Interviewer: The starting design is a nanobody against the C-terminal domain of Spo0A, a sporulation initiation factor from Lachnospiraceae.

Target: MHKYQSYERELKKILIHMGITPNYRGYDYIVLAIQLSFENPARLQYVTKELYPVIGKKYRTDWRAVEHSIRVTILRSWESDPTRFEKFLGMRNKEKPSAGKFLAALYAYLLIEFEEEAI

Nanobody: QVQLVESGGGLVQPGGRLRLSCAASGFTRRLLSTQWYRQSPGTERELVAAIYLFKSGPDYGDSVKGRFTISRDNAKTTVYLEMNSLKPEDTATYYCSAADVFNDYWGRGTQVTVSS

Predicted structure:
């Protein structure tokens, strides 16, 4: 039974592959954002009310700083390899992804690849 | 062990049709996308059509919209490109491509020639 597969290991491999490394604050925020989304997927529909403030409380900063750090981290990664983001998000016009869209796609990928045990 | 194998290319007259197939095997990760690209000598490779895991519906290059259709079989191991109303400008080598989260994969290509 593999319902508790190592989605965190795959998540970290994906982030590092994208140049998002553990020494950046955005890395920690993205990892926590995905953990919170597995706990309650509805958070991805209400990121400014249900996701970023929870992360901000943990790291003693406000939700706008959390969103900004994630956005800057995603932008840096996208600028280094835009094609990866296009294939991941299904984007054609080379527009940079929003933080919310990136988190949702990353969560959905991990959900499909890894199953959680039913509660 | 990963393979993409294209078939179905050939010589066809203008206004004709062809169906390209891409058989995918040996993948250990879920594919994020599967695409058809084409390239004529002296030009850049261009996207023809794509299916994405997280986007509803396919994408098409502007020059083939309405004439070409990308589809996938029920087993999701073969991807097709239905090409209708072919023009001399569609003459190119057509490549099947796929991507997982870490890697891009390419087939060897199949030639399509549209000539009277």
């Amino acid at each position: 039974m593999h319902k508790y597969q190592s989605y965190e290991r795959e998540l970290k491999k994906i982030l590092i592959h994208m140049g998002i490394t553990p020494n950046y604050r955005g890395y920690d925020y993205i990892v926590l954002a995905i953990q919170l989304s597995f706990e309650n997927p509805a958070r991805l529909q209400y990121v400014t009310k249900e996701l970023y403030p929870v992360i901000g409380k943990k790291y003693r900063t406000d939700w706008r700083a959390v969103e900004h750090s994630i956005r800057v981290t995603i932008l840096r990664s996208w600028e280094s390899d835009p094609t990866r983001f296009e294939k991941f998000l299904g984007m054609r016009n080379k527009e940079k992804p929003s933080a919310g869209k990136f988190l949702a796609a990353l969560y959905a990928y991990l959900l499909i690849e890894f199953e959680e045990e039913a509660i | 062990q990963v393979q993409l194998v294209e078939s179905g290319g050939g010589l066809v007259q203008p206004g004709g049709r062809l169906r390209l197939s891409c058989a995918a095997s040996g993948f250990t990760r879920r594919l994020l996308s599967t695409q058809w690209y084409r390239q004529s000598p002296g030009t850049e490779r261009e996207l023809v059509a794509a299916i994405y895991l997280f986007k509803s519906g396919p994408d098409y290059g502007d020059s083939v919209k309405g004439r070409f259709t990308i589809s996938r079989d029920n087993a999701k191991t073969t991807v097709y490109l239905e090409m209708n109303s072919l023009k001399p400008e569609d003459t190119a080598t057509y490549y099947c491509s796929a991507a997982d989260v870490f890697n891009d994969y390419w087939g060897r290509g199949t030639q399509v020639t549209v000539s009277s």

With each chain numbered sequentially, how does it sit?

Designer: Across a mostly helical surface. The binder's CDR1 reaches target E10, F88, Y109, I112 and E113. CDR2 runs from target A108 to the loop bearing G90 and R92, while CDR3 covers the helix around I14 and reaches R84 and K87. All structures and binding effects here are computed, not measured.

Interviewer: The first mutant combines R29N in CDR1 and D104E in CDR3. Binder R29 forms a salt bridge with target E10, and D104 with target R84 and K87. Does it help, hurt or do neither?

Designer: It hurts predicted binding. N29 only grazes target Y109, and E104 pairs with K87 alone. Either lost charge pair could be responsible, so the start remains the working design.

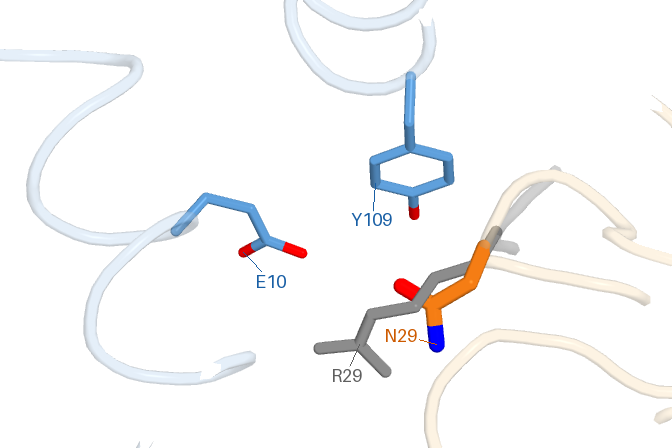
R29N near target E10 and Y109, with the old side chain gray, the new one orange and target residues blue. Only one of the repeated predictions is pictured each time, with dashes for its possible hydrogen bonds; the text goes by what most predictions agree on, which may be fewer bonds.

Interviewer: Take L32Q in CDR1 with Y52A in CDR2. The leucine rests against target F88 and Y109, the tyrosine against K87 and G90. Does this mutant retain less affinity?

Designer: Far less, in the prediction, and it cannot be placed reliably. A polar group facing aromatic rings or the removal of tyrosine's bulk could each explain that.

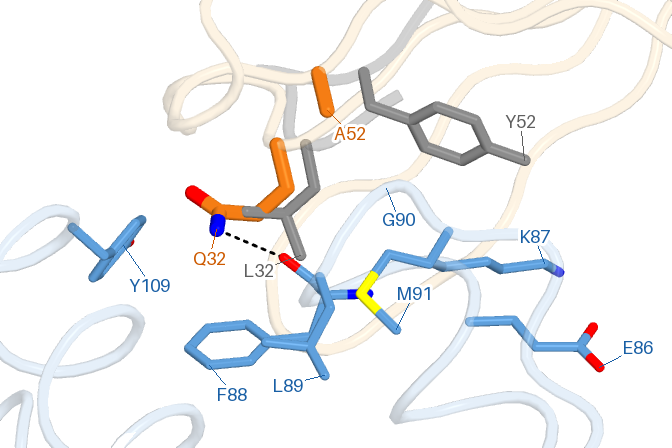
L32Q and Y52A with target K87, F88, G90 and Y109.

Interviewer: In CDR3, A99 touches target K87. Is binding preserved with A99S?

Designer: Essentially preserved, by prediction. Serine keeps that contact, though binder F102 loses a backbone hydrogen bond to target H17. A small hydroxyl seems tolerable without adding anything, so alanine stays.

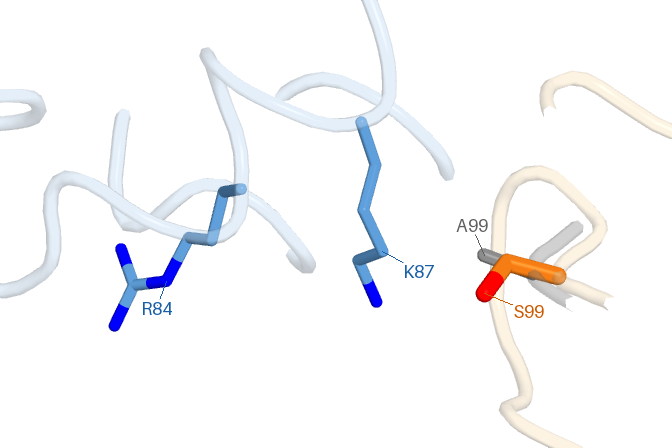
A99S beside target R84 and K87.

Interviewer: How do you rate F54S in CDR2 with F102M in CDR3? F54 lies against target A108, Y109 and I112, and F102 against E10, K13, I14 and H17.

Designer: Predicted binding suffers badly, and no dependable pose emerges. Serine probably covers too little of that hydrophobic patch, but both rings go at once, so the blame cannot be assigned.

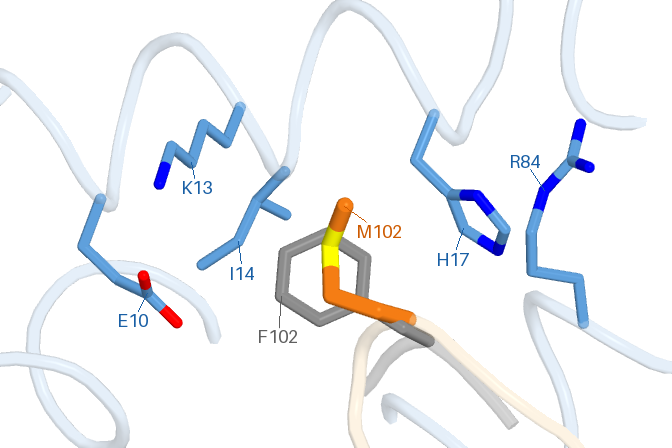
F102M near target E10, K13, I14 and H17.

Interviewer: What about F102E alone, in that same spot along the target's helix? Is less affinity retained?

Designer: Yes, less is predicted. Glutamate touches only target H17, and binder F54 slips off target I112. A carboxylate is probably a poor cover for hydrophobic I14, even with K13 nearby.

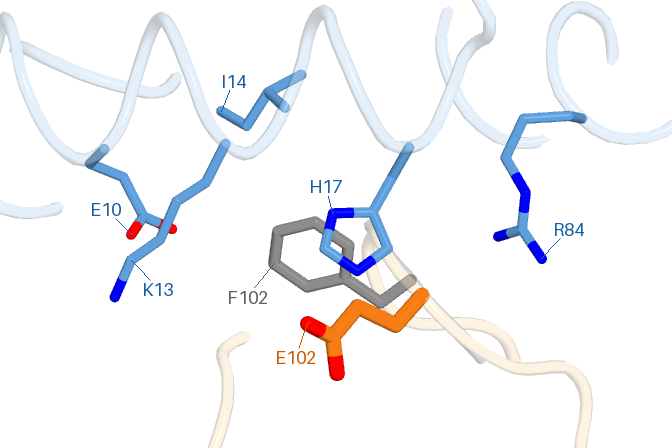
F102E with target E10, K13, I14 and H17.

Interviewer: Now R30Y and Q35D, both in CDR1. R30 leans on target I112 and E113, while Q35 just brushes K87. Does binding hold up?

Designer: It is predicted to stay about level. Y30 keeps those neighbours and adds hydrogen bonds to target E113 and E116, and D35 pairs with target R92. Binder Y52 shifts from K87 toward R92. The new polar contacts may only repay the cost of shedding water, and neither replacement is kept.

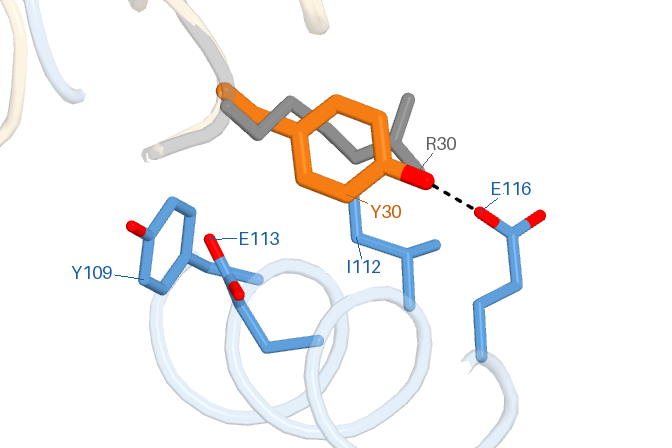
R30Y near target I112, E113 and E116.

Interviewer: L32I changes the leucine against target F88 and Y109. Helpful, harmful or neutral?

Designer: Helpful, the prediction says. Isoleucine also reaches target K87, and binder V101 now meets F88, although binder D59 and A99 lose contacts. The different branching may seat the surrounding hydrophobic groups better. L32I enters the working design.

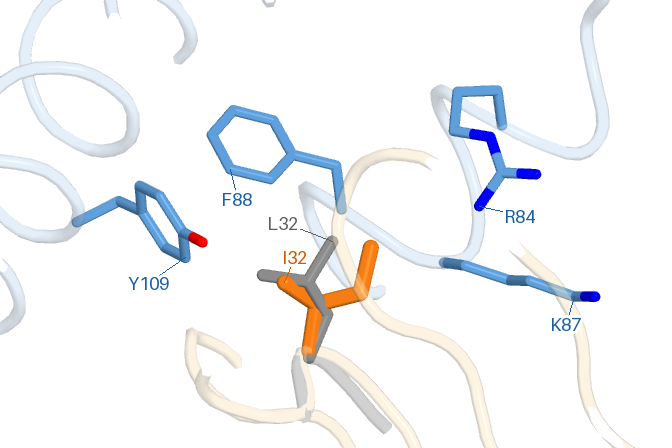
L32I among target R84, K87, F88 and Y109.

Interviewer: Next come R30K and D104Y. R30 now touches target I112 and forms a salt bridge with E113, and D104 pairs with R84 and K87. Does affinity fall?

Designer: Predicted affinity falls steeply, leaving no trustworthy pose. Lysine keeps its charge while tyrosine removes an acid from a basic patch, so I suspect D104Y, without being able to isolate it.

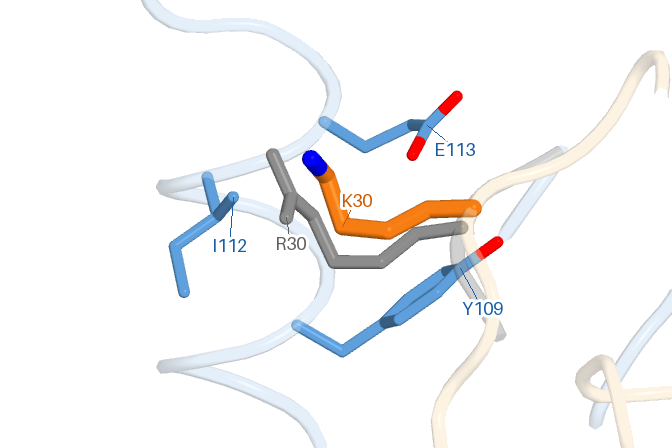
R30K beside target Y109, I112 and E113.

Interviewer: Y52D replaces the ring lying against target K87 and G90. Is binding preserved?

Designer: No, it is predicted to weaken. Aspartate keeps G90 and gains a salt bridge to target R92, which binder S33 and D59 also contact, but it leaves K87. Apparently the charge pair cannot make up for the tyrosine.

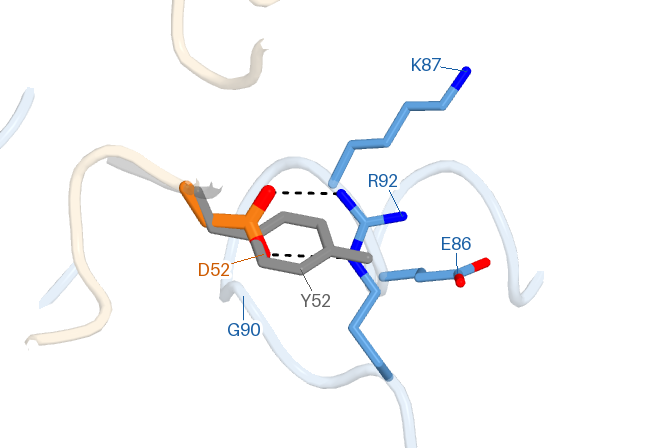
Y52D with target K87, G90 and R92.

Interviewer: Rate R29I with Y52R, replacing the partner of target E10 and that same tyrosine.

Designer: The pair hurts in the prediction. I29 hardly reaches target Y109 and has no salt bridge, while R52 touches only G90. Binder R30 gains contacts with target Y109 and E113, seemingly too little compensation. Either replacement could be costly.

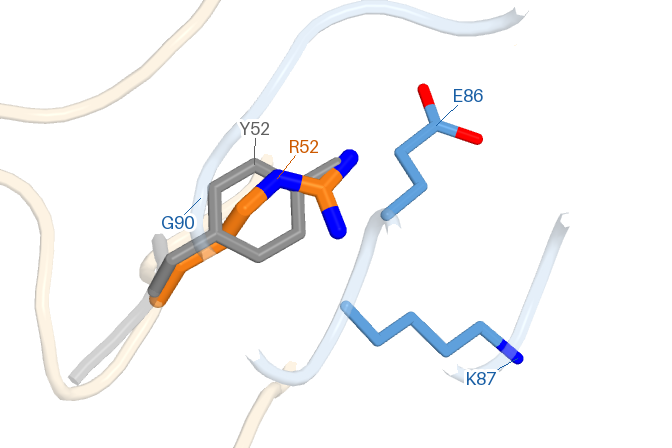
Y52R near target E86, K87 and G90.

Interviewer: In CDR1, S33 sits against target K87. Does the S33D mutant retain less affinity?

Designer: Much less, as modelled. Aspartate still touches K87 but forms no salt bridge with it. The contacts do not explain so large a drop; perhaps a charge is being buried without a partner.

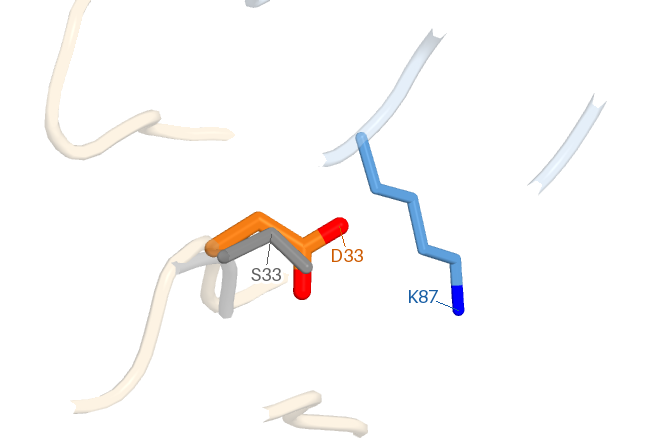
S33D beside target K87.

Interviewer: Consider Y52F with D104N. Y52 meets target K87 and G90, and D104 pairs with R84 and K87. Is binding maintained?

Designer: No, predicted binding is reduced. F52 keeps the tyrosine's contacts, but N104 offers a hydrogen bond to K87 in place of the salt bridges, and binder D100 loses its backbone hydrogen bond to target R84. That suggests the charge matters, though the missing hydroxyl could contribute.

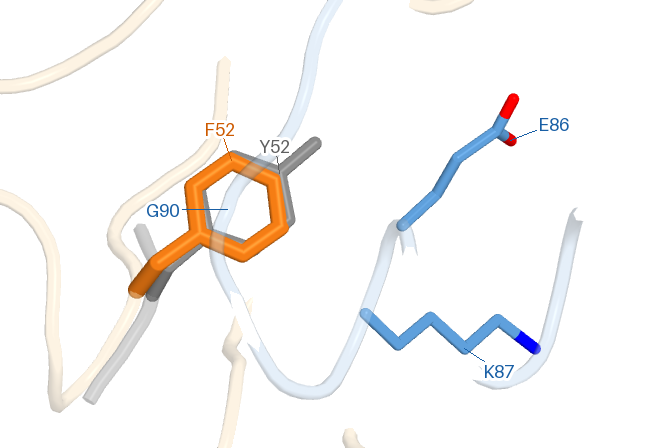
Y52F with target E86, K87 and G90.

Interviewer: R30P and S33V arrive together in CDR1. R30 engages target I112 and E113, and S33 touches K87. Help, harm or neither?

Designer: They help predicted binding. P30 nestles against target Y109, I112 and E113, with a backbone hydrogen bond to Y109, and V33 stays on K87. Elsewhere, binder R29 pairs with target E113, L53 reaches I112, and V101 makes a backbone hydrogen bond to H17. Proline may steady the loop, and valine may suit the lysine's hydrocarbon stem. The credit cannot be divided, and both join the working design.

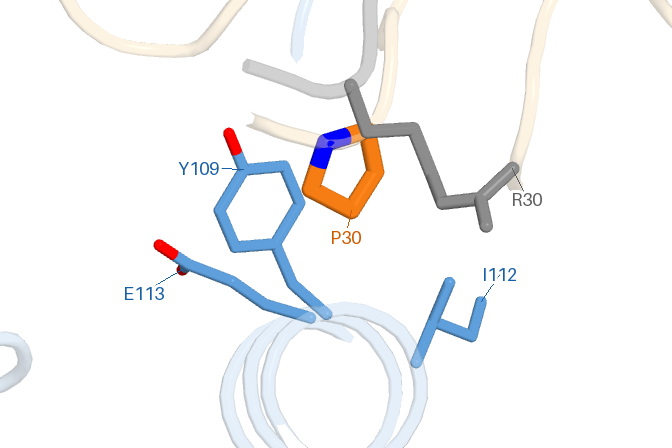
R30P near target Y109, I112 and E113.

Interviewer: Then P30E with I32V. The proline has those contacts you describe, and I32 meets target K87, F88 and Y109. Is affinity lower?

Designer: Yes, it is computed to be lower. E30 still touches Y109 and I112, but the shorter V32 misses K87. The links from binder R29 to target E113 and binder V101 to target H17 also disappear. An acid beside E113, a looser loop or lost bulk could be responsible.

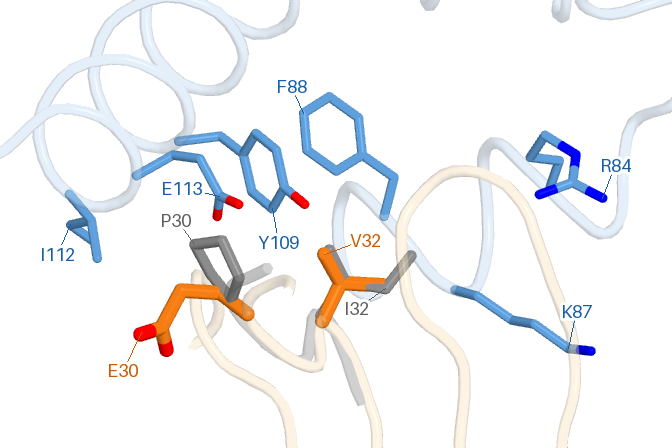
P30E and I32V with target K87, F88, Y109, I112 and E113.

Interviewer: F102 currently covers target K13, I14 and H17. Is binding preserved with F102L?

Designer: Essentially, according to the prediction. Leucine contacts only H17, including a backbone hydrogen bond, and binder V101 loses its own bond there. Meanwhile binder L53 gains target Y109 and F54 gains I112. Since glutamate fares worse, nonpolar character may matter more than the ring. Phenylalanine stays.

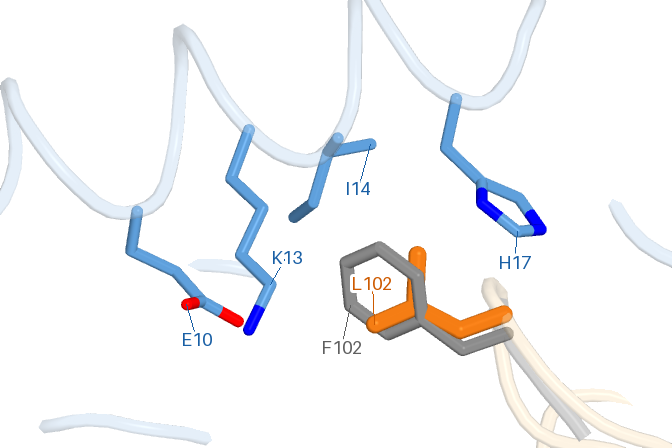
F102L near target K13, I14 and H17.

Interviewer: How do you rate I32L, restoring leucine against target K87, F88 and Y109?

Designer: Neutral, as predicted. Leucine now reaches the same residues, and binder F54 picks up target I112. Isoleucine's earlier advantage seems to depend on its surroundings, which now include P30 and V33. The working design keeps I32.

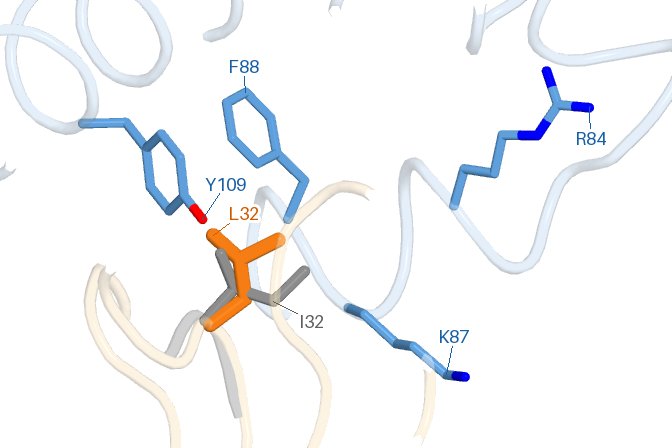
I32L among target K87, F88 and Y109.

Interviewer: Y52 now touches just target G90. Does Y52T retain less affinity?

Designer: Yes, the prediction gives it less. Threonine also touches G90, so the contacts offer no explanation. Tyrosine may fill space or support nearby binder loops in a way the alternatives do not.

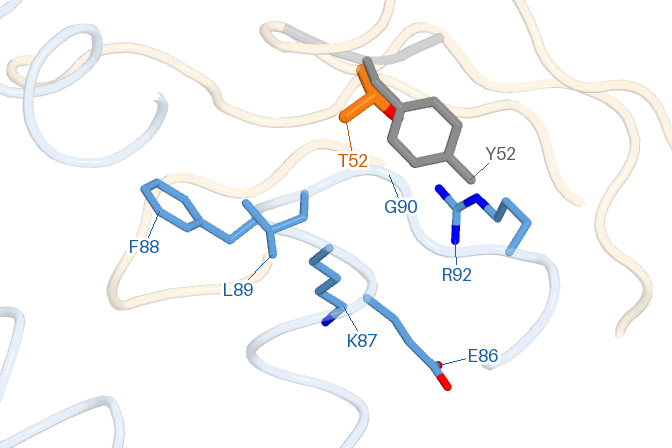
Y52T with target K87, G90 and R92.

Interviewer: Take I32M with F54M. I32 contacts target K87, F88 and Y109, and F54 now contacts F88, A105, A108 and Y109. Is binding preserved?

Designer: Preserved and improved, in the prediction. M32 keeps the same neighbours, and M54 keeps all but F88. Binder L53 gains target Y109, while V101 loses F88 and its bond to H17. Flexible methionines may fit this hydrophobic surface more closely, though neither can be credited alone. Both go into the working design.

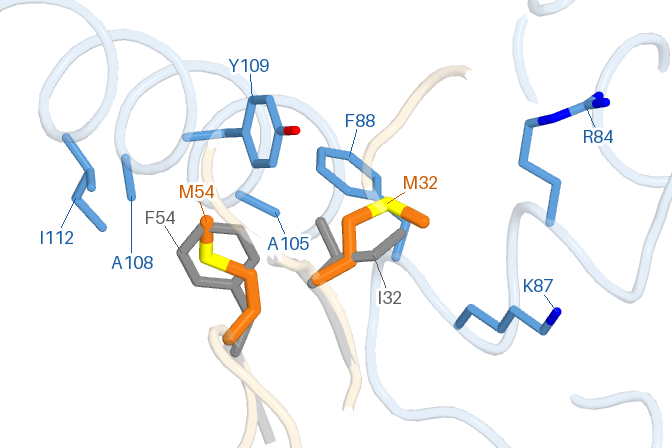
I32M and F54M with target K87, F88, A105, A108 and Y109.

Interviewer: Rate R29E with D59N. R29 pairs with target E10 and E113 while lying near the like-charged K13, and D59 in CDR2 touches R92.

Designer: They hurt predicted binding severely, and the pose becomes uncertain. Glutamate would face acids that arginine complements, so repulsion is plausible, but neutralising D59 beside R92 may contribute. Neither is kept.

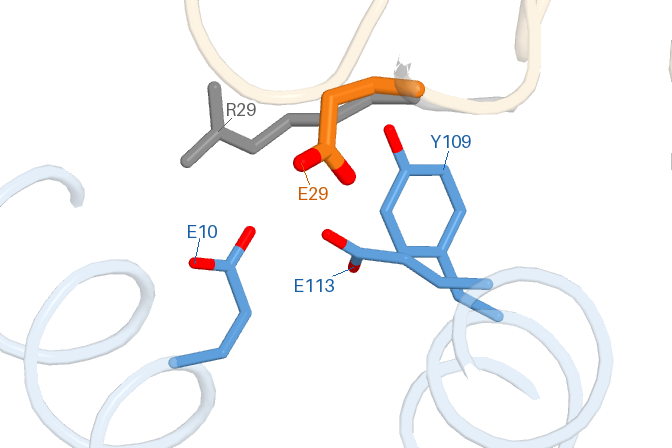
R29E, laid onto the working design's pose, near target E10, Y109 and E113.

Interviewer: Which design comes out best overall?

Designer: The one carrying R30P, L32M, S33V and F54M relative to the start. It is predicted to bind far better, with a confidently modelled interface.

Its sequence: QVQLVESGGGLVQPGGRLRLSCAASGFTRPLMVTQWYRQSPGTERELVAAIYLMKSGPDYGDSVKGRFTISRDNAKTTVYLEMNSLKPEDTATYYCSAADVFNDYWGRGTQVTVSS

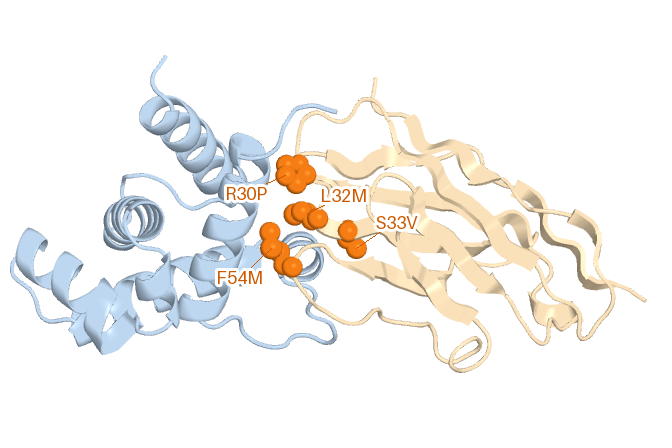
The whole final complex, with the target pale blue, the binder pale orange and side chains that differ from the start as orange spheres.

Interviewer: So what does this target want from a binder?

Designer: The predictions favor a hydrophobic centre with matched charges around it. Binder positions 32 and 54 cover the patch around target F88, A108 and Y109, best with the methionine pair, supported by L53 and V101. Proline at 30, against target Y109 and I112, is favored together with valine at 33, against K87. Position 102 suits phenylalanine or leucine near target H17, and 52 does best as tyrosine beside G90. At the edges, the predictions favor arginine at 29 for target E10 and E113 and aspartate at 104 for K87, although both are only ever changed alongside another residue.

They disfavor acids at 33, 52 and 102, threonine at 52, and combinations that put small or polar side chains in the hydrophobic centre or break the edge charge pairs. Here, a new salt bridge is not enough to improve predicted binding.